User: What surface does this nanobody cover on its target, a DUF2625 domain-containing protein from Enterobacterales?

Target: MREMNQLVNTEDSAWPIIQNWLKDATNHTELLPVNKDLAETALYQLQVTTKSPMGALVYGSGGLLIDNGWLRIAGSGHPRLPRDPVSWTQRPEFAGVRALPIADDVAGGIFALNGGDLGEDTGCVG

Starting nanobody: QVQLQESGGGLVQPGGSLRLSCIASGRTSLIFSIGWFRQVPGKERTFVSGILQINGSTYYVNSVKGRFTISRDRAKNTVYLQMNSLKPEDTAVYYCAALLLMDDGYYWGQGTQVTVSS

In silico complex, binder last:
Amino acid sequence: MREMNQLVNTEDSAWPIIQNWLKDATNHTELLPVNKDLAETALYQLQVTTKSPMGALVYGSGGLLIDNGWLRIAGSGHPRLPRDPVSWTQRPEFAGVRALPIADDVAGGIFALNGGDLGEDTGCVG
Amino acid sequence: QVQLQESGGGLVQPGGSLRLSCIASGRTSLIFSIGWFRQVPGKERTFVSGILQINGSTYYVNSVKGRFTISRDRAKNTVYLQMNSLKPEDTAVYYCAALLLMDDGYYWGQGTQVTVSS
């Protein structure tokens, strides 16, 4: 397990990149406010750096709502989206399944990385 | 990691059209976003257009809206940039760029030159 000082990078963060994408979006997007303690816990458990899009979203937000919430991308957790990828994968519906959920939609679709442990690049979103 | 290969650049007159292609290979299922940047000599690379892979949402810088269209063929792992109504100020090296969900920073192609001149 890497320590937080190895995961957080403010100089090469993907966060400004994500914010620029959202600024130019043609559809409704909303970043949910971040809670510092949840962000640190979720990033530590996820074991990716903030130089990656997923690390930046988890550390920088409580989640990302797209198309007025039709598509919900996990952040570190917020009352309007009370989940992060690690705690989400630990729920009973994922028991015995090696997948990392990262988003869902209102039709019940779940978008997940297959076959990976946290911090590995072997998973696939197919 | 991914590898990106651009094609489709060239010389055109103002008002003309070009279609750029970017073929992605490698861990393409991990792509969070993929799109196009451009660079004029002496300046930084600037965003042109992109696609968020999870739902296909498209994004454009204001200067190209209505003239450029980004699209993808998921079966071919290819992203296209249709550039219409080209202007001299669109002259640049165009780079395909991808962000992988769990990886640091952009992956870049080699670039393709687009020149718009009379």

Advisor: It covers a largely hydrophobic patch with polar edges. The target's helical I17 and W21 meet binder Y106, S33, F47 and Y59. Target P53, M54 and L113 lie against CDR3, while CDR2 reaches the target's strand residues L71 and F111. Numbering runs sequentially along each chain, not by an antibody scheme.

All structures and outcomes here come from prediction, not from experiment.

User: What happens with Y59R in CDR2?

Advisor: This candidate ranks better than the start and becomes the best design so far. The tyrosine rests against target W21 and A25. Arginine keeps W21, reaches N20 and forms a salt bridge with D24, probably helping by pairing a long nonpolar stem with a positive tip. Binder L52 takes up contact with W21 as F47 lets go, and binder S57 loses its hydrogen bond to target N27.

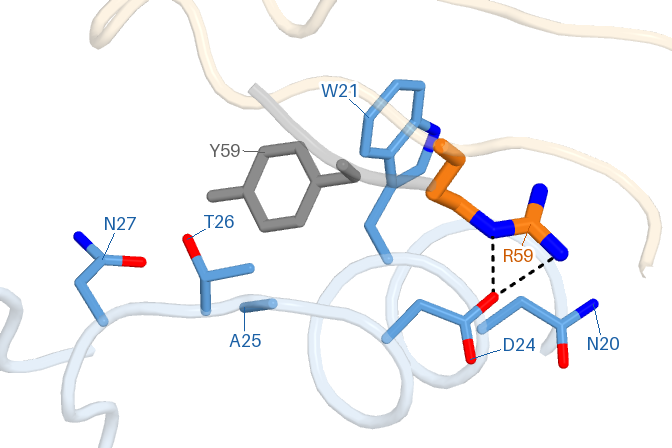
Y59R beside target N20, W21 and D24, with the old side chain gray, the new one orange and target residues blue. Only one of the repeated predictions is pictured each time, with dashes for its possible hydrogen bonds; some don't hold up in repeat predictions, and the text doesn't count them.

User: And M102T, in CDR3?

Advisor: Predicted binding is about the same, so the mutation is not kept. Methionine touches target V48, M54 and L113, whereas the shorter threonine holds only M54. Binder R27 picks up target D117, but the contacts don't clearly explain why the lost packing costs nothing.

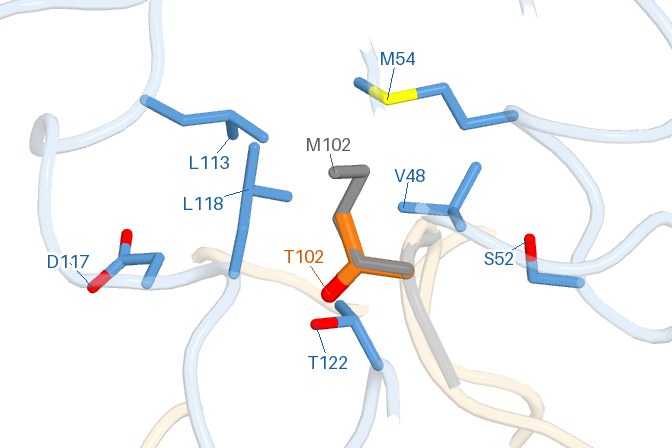
M102T with target V48, M54 and L113.

User: How about L30S together with M102L?

Advisor: Predicted affinity rises, and both mutations carry forward. In CDR1, serine gives up leucine's packing against target L113 and only grazes it and D117. Binder L102 keeps methionine's partners and adds target L100. A branched hydrophobic side chain may suit that nonpolar cluster, but neither mutation can be credited separately.

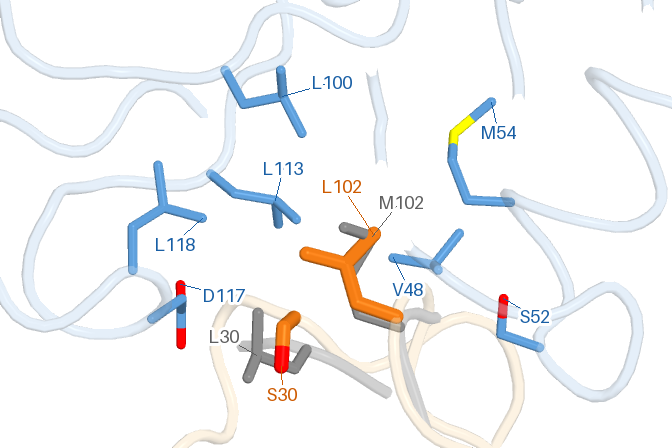
M102L and L30S with target V48, M54, L100, L113 and D117.

User: What does G50Y do in CDR2?

Advisor: The modelled interaction gets much weaker than in the best design so far. Glycine only brushes target W21. Tyrosine contacts target I17 and hydrogen-bonds to N20, but the binder shifts. Its F32 and I54 move onto W21 while S33 leaves it, and I54 loses target L71 and I73. The ring seems to fit only by displacing the nanobody.

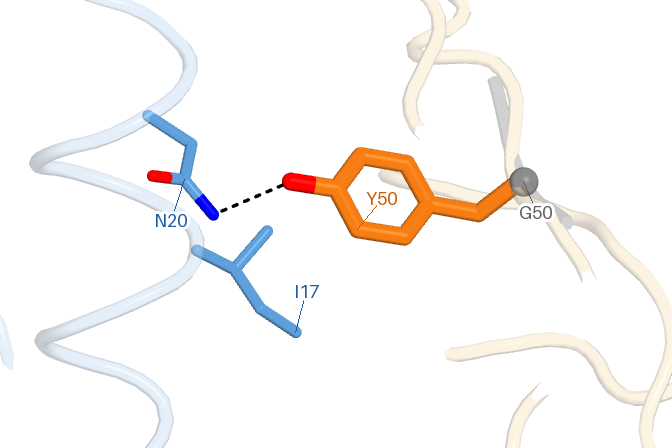
G50Y near target I17 and N20, with the old binder laid onto the new pose.

User: What about S29K with D104P?

Advisor: The pair ranks worse. In CDR1, lysine still touches target D117 but lacks serine's hydrogen bond to it. In CDR3, proline stays by target K51 and meets D121, but gives up aspartate's hydrogen bond to T49. Binder Q1 and S30 gain hydrogen bonds elsewhere, while R59 loses one to the backbone of target N20 and binder L101 leaves target L113. Losing the original polar contacts may matter, though either mutation could be responsible.

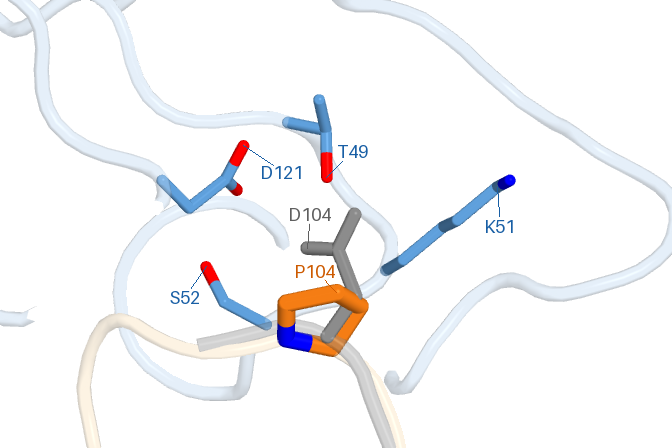
D104P with target T49, K51 and D121.

User: How does G50L fare?

Advisor: It ranks far worse. Glycine sits lightly against target W21, but with leucine the prediction settles on no reliable binding arrangement, so there are no new contacts to interpret. Together with the tyrosine result, this suggests little room for bulk at binder position 50.

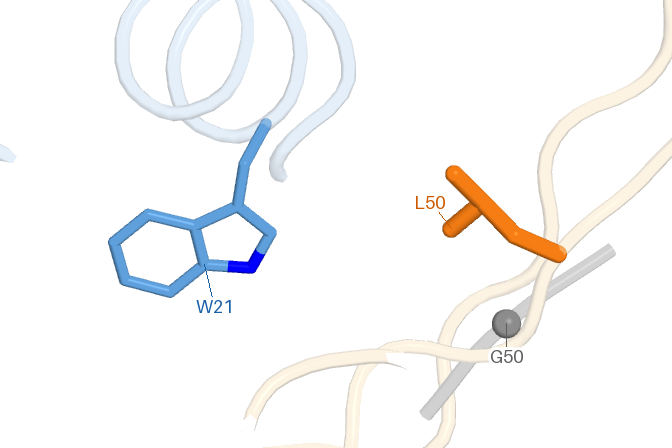
G50L with target W21.

User: And N55G, also in CDR2?

Advisor: Predicted affinity is essentially unchanged, and asparagine stays. In the best design so far it only skims target N27, I66 and L71, and glycine still skims L71. Binder L101 also loses target I102. The asparagine side chain apparently contributes little.

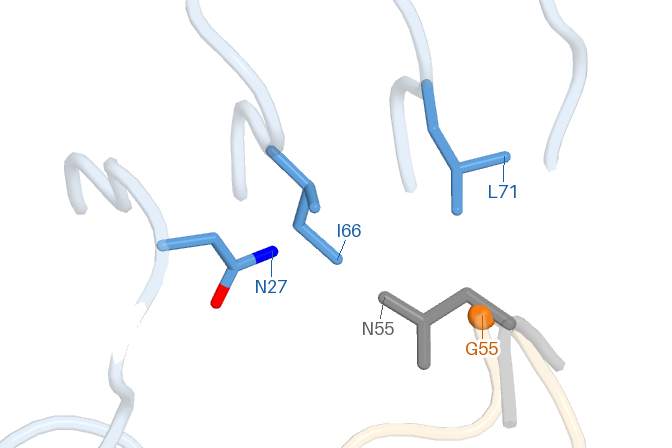
N55G with target N27, I66 and L71.

User: What comes of Y106D in CDR3?

Advisor: Predicted affinity falls sharply. Tyrosine covers target I17, whereas aspartate finds no lasting partner, and binder R59 loses its hydrogen bond to the backbone of target N20. A short, charged side chain is probably a poor replacement for a ring against this hydrophobic helix residue.

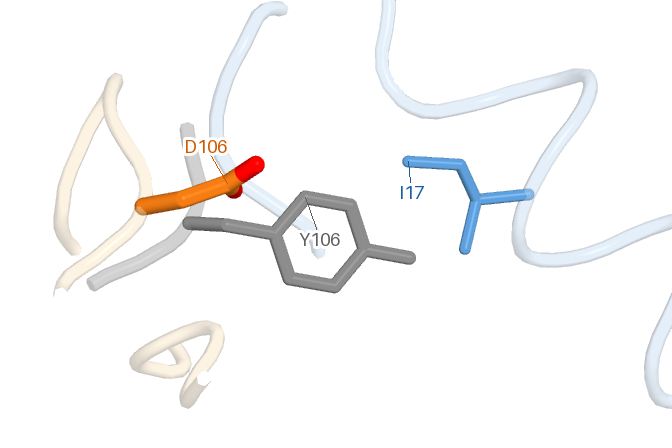
Y106D with target I17.

User: What if I51M is combined with L102Y?

Advisor: Predicted binding is much weaker. At CDR2 position 51, both side chains merely brush target W21. Binder Y102 keeps leucine's partners and adds target L46 and I102, so contact loss doesn't explain the result. The ring may crowd the cluster, or methionine may disturb the nanobody itself, and this candidate cannot separate the two.

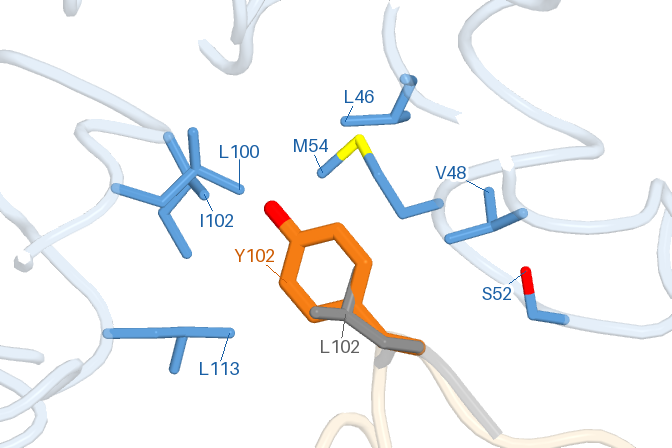
L102Y among target L46, V48, M54, L100, I102 and L113.

User: What about L101W in CDR3?

Advisor: The modelled interaction gets stronger, making this the best design so far. Leucine lies against target M54, I102 and L113, with a backbone-to-backbone hydrogen bond to M54. Tryptophan keeps all of that and extends to target P53 and I73, so its broad ring probably fills the hydrophobic space more completely. Binder F32 also gains target W21, although binder R59 loses its hydrogen bond to the N20 backbone.

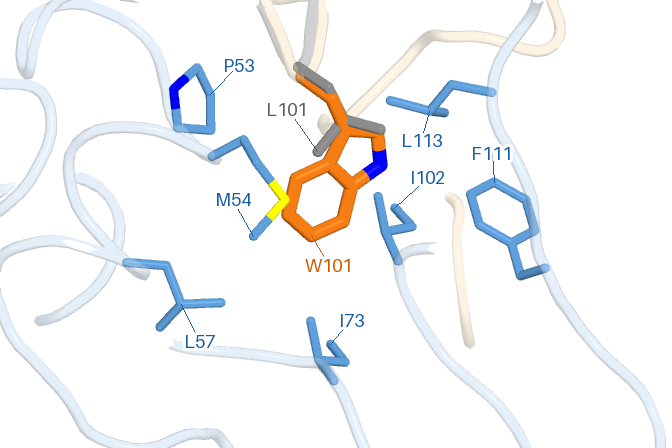
L101W with target P53, M54, I73, I102 and L113.

User: How do L52F and W101F do together?

Advisor: Predicted affinity decreases. In CDR2, F52 keeps leucine's contact with target W21 and adds I73. Binder F101 retains the backbone bond but no longer reaches target P53 or I73. Touching I73 from CDR2 may not replace the larger ring's coverage, though L52F could carry a cost of its own.

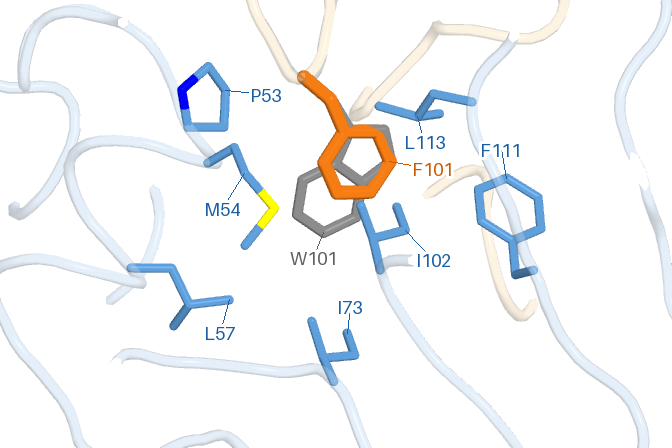
W101F with target P53, M54, I73, I102 and L113.

User: And R59Y with W101F?

Advisor: This candidate ranks far worse than the best design so far. Binder Y59 touches target W21 and D24, but loses N20 and cannot form the salt bridge. Binder F101 again falls short of target P53 and I73. Losses in separate parts of the interface plausibly add up.

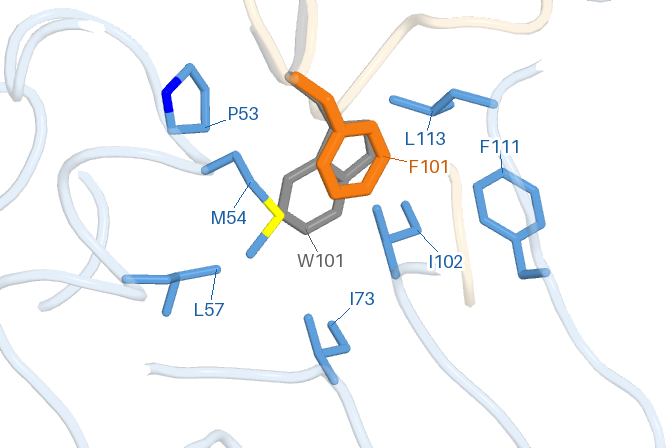
W101F beside target P53, M54 and I73.

User: What happens with L52M and L100R?

Advisor: The ranking hardly moves, and neither is kept. Binder M52 lies against target W21 as leucine does. In CDR3, binder L100 only grazes target P53, while arginine forms a salt bridge with target D117. That bridge brings no net gain in this pair, perhaps because water competes for the charges.

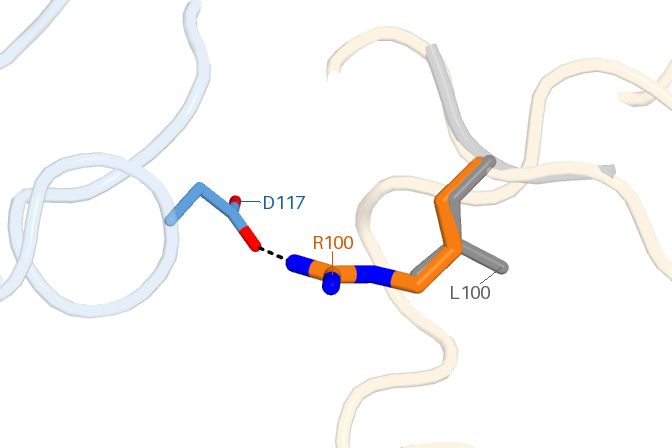
L100R with target D117.

User: What about S57W plus W101G?

Advisor: The modelled interaction gets weaker. In CDR2, serine has only faint contact with target W21 and N27, while tryptophan spreads over W21, A25, N27, T29 and I66 and hydrogen-bonds to N27. Binder G101 keeps the backbone bond to target M54 but loses all of tryptophan's packing. Binder S30, I54 and N55 gain contacts, and F32 leaves target W21. Emptying the space at binder position 101 probably outweighs the additions, but S57W's own effect is unknown.

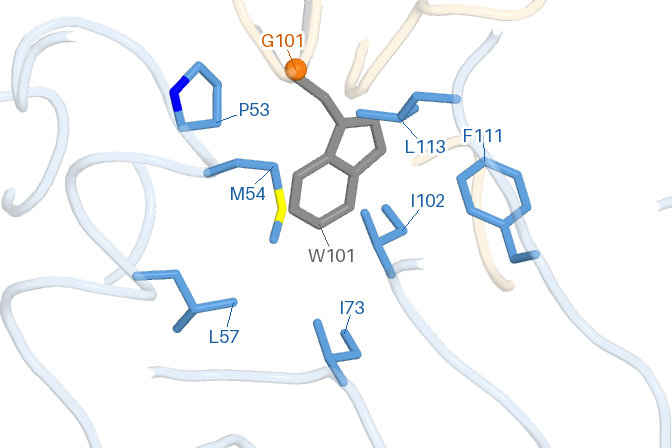
W101G with target P53, M54, I73, I102 and L113.

User: How does R59L with L102D fare?

Advisor: Predicted binding is weaker. Binder L59 stays against target W21 and D24, without N20 or the salt bridge. Binder D102 keeps target L113 but loses V48, M54 and L100. Removing a matched charge and placing a charge among nonpolar residues could each contribute.

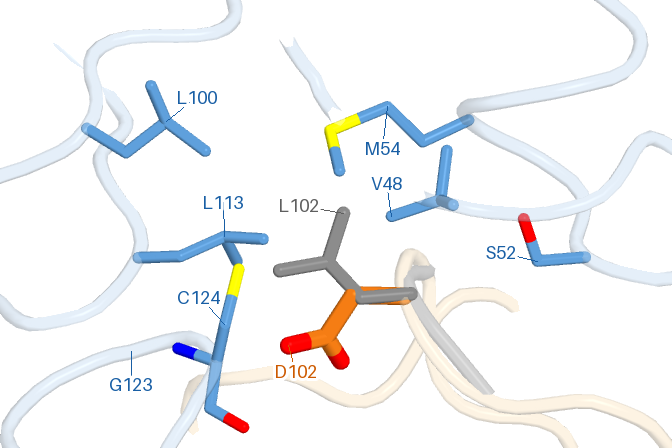
L102D with target V48, M54, L100 and L113.

User: And R59Y alone?

Advisor: It ranks worse, so arginine stays. Tyrosine again touches target W21 and D24 but gives up N20 and the salt bridge. Binder S57 regains its hydrogen bond to target N27, while F32 loses W21. This supports the value of the charge pair, and the larger drop when W101F accompanies R59Y suggests that tryptophan matters too.

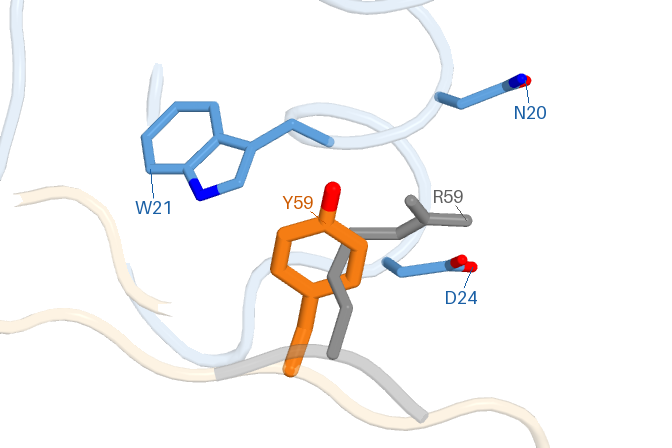
R59Y with target N20, W21 and D24.

User: Which design is best overall?

Advisor: The one carrying L30S, Y59R, L101W and M102L. It ranks far better than the start, and its interface is predicted with confidence.

Final nanobody: QVQLQESGGGLVQPGGSLRLSCIASGRTSSIFSIGWFRQVPGKERTFVSGILQINGSTRYVNSVKGRFTISRDRAKNTVYLQMNSLKPEDTAVYYCAALLWLDDGYYWGQGTQVTVSS

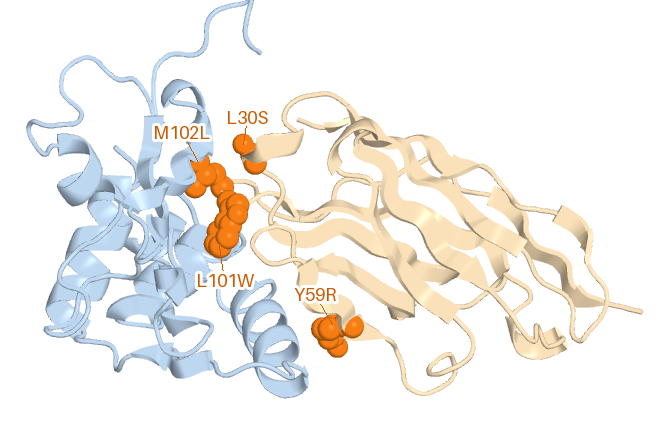
The final complex, with the target pale blue, the binder pale orange and side chains that differ from the start as orange spheres.

User: So what does this target want from a binder?

Advisor: The predictions favor a hydrophobic CDR3 backed by a well-placed charge in CDR2. Binder position 101 does best with tryptophan, which spans target P53, M54, I73, I102 and L113 while its backbone bonds to M54. Position 59 favors arginine, lying along target W21 and pairing with D24. Binder Y106 supplies a ring against target I17.

Leucine at binder position 102 fits the cluster around target V48 and M54, though its benefit is not separated from that of L30S, and threonine is tolerated in place of methionine. The best design also keeps binder F32, S33 and L52 around target W21, binder I54 against the target's strands, and binder D104 bonded to target T49.

The predictions argue against bulk at binder position 50, aspartate at 106, and replacing R59 with tyrosine. Candidates that shrink W101, or put tyrosine or aspartate at 102, also rank worse, although each includes another mutation. Extra contacts or a new salt bridge do not by themselves ensure stronger predicted binding.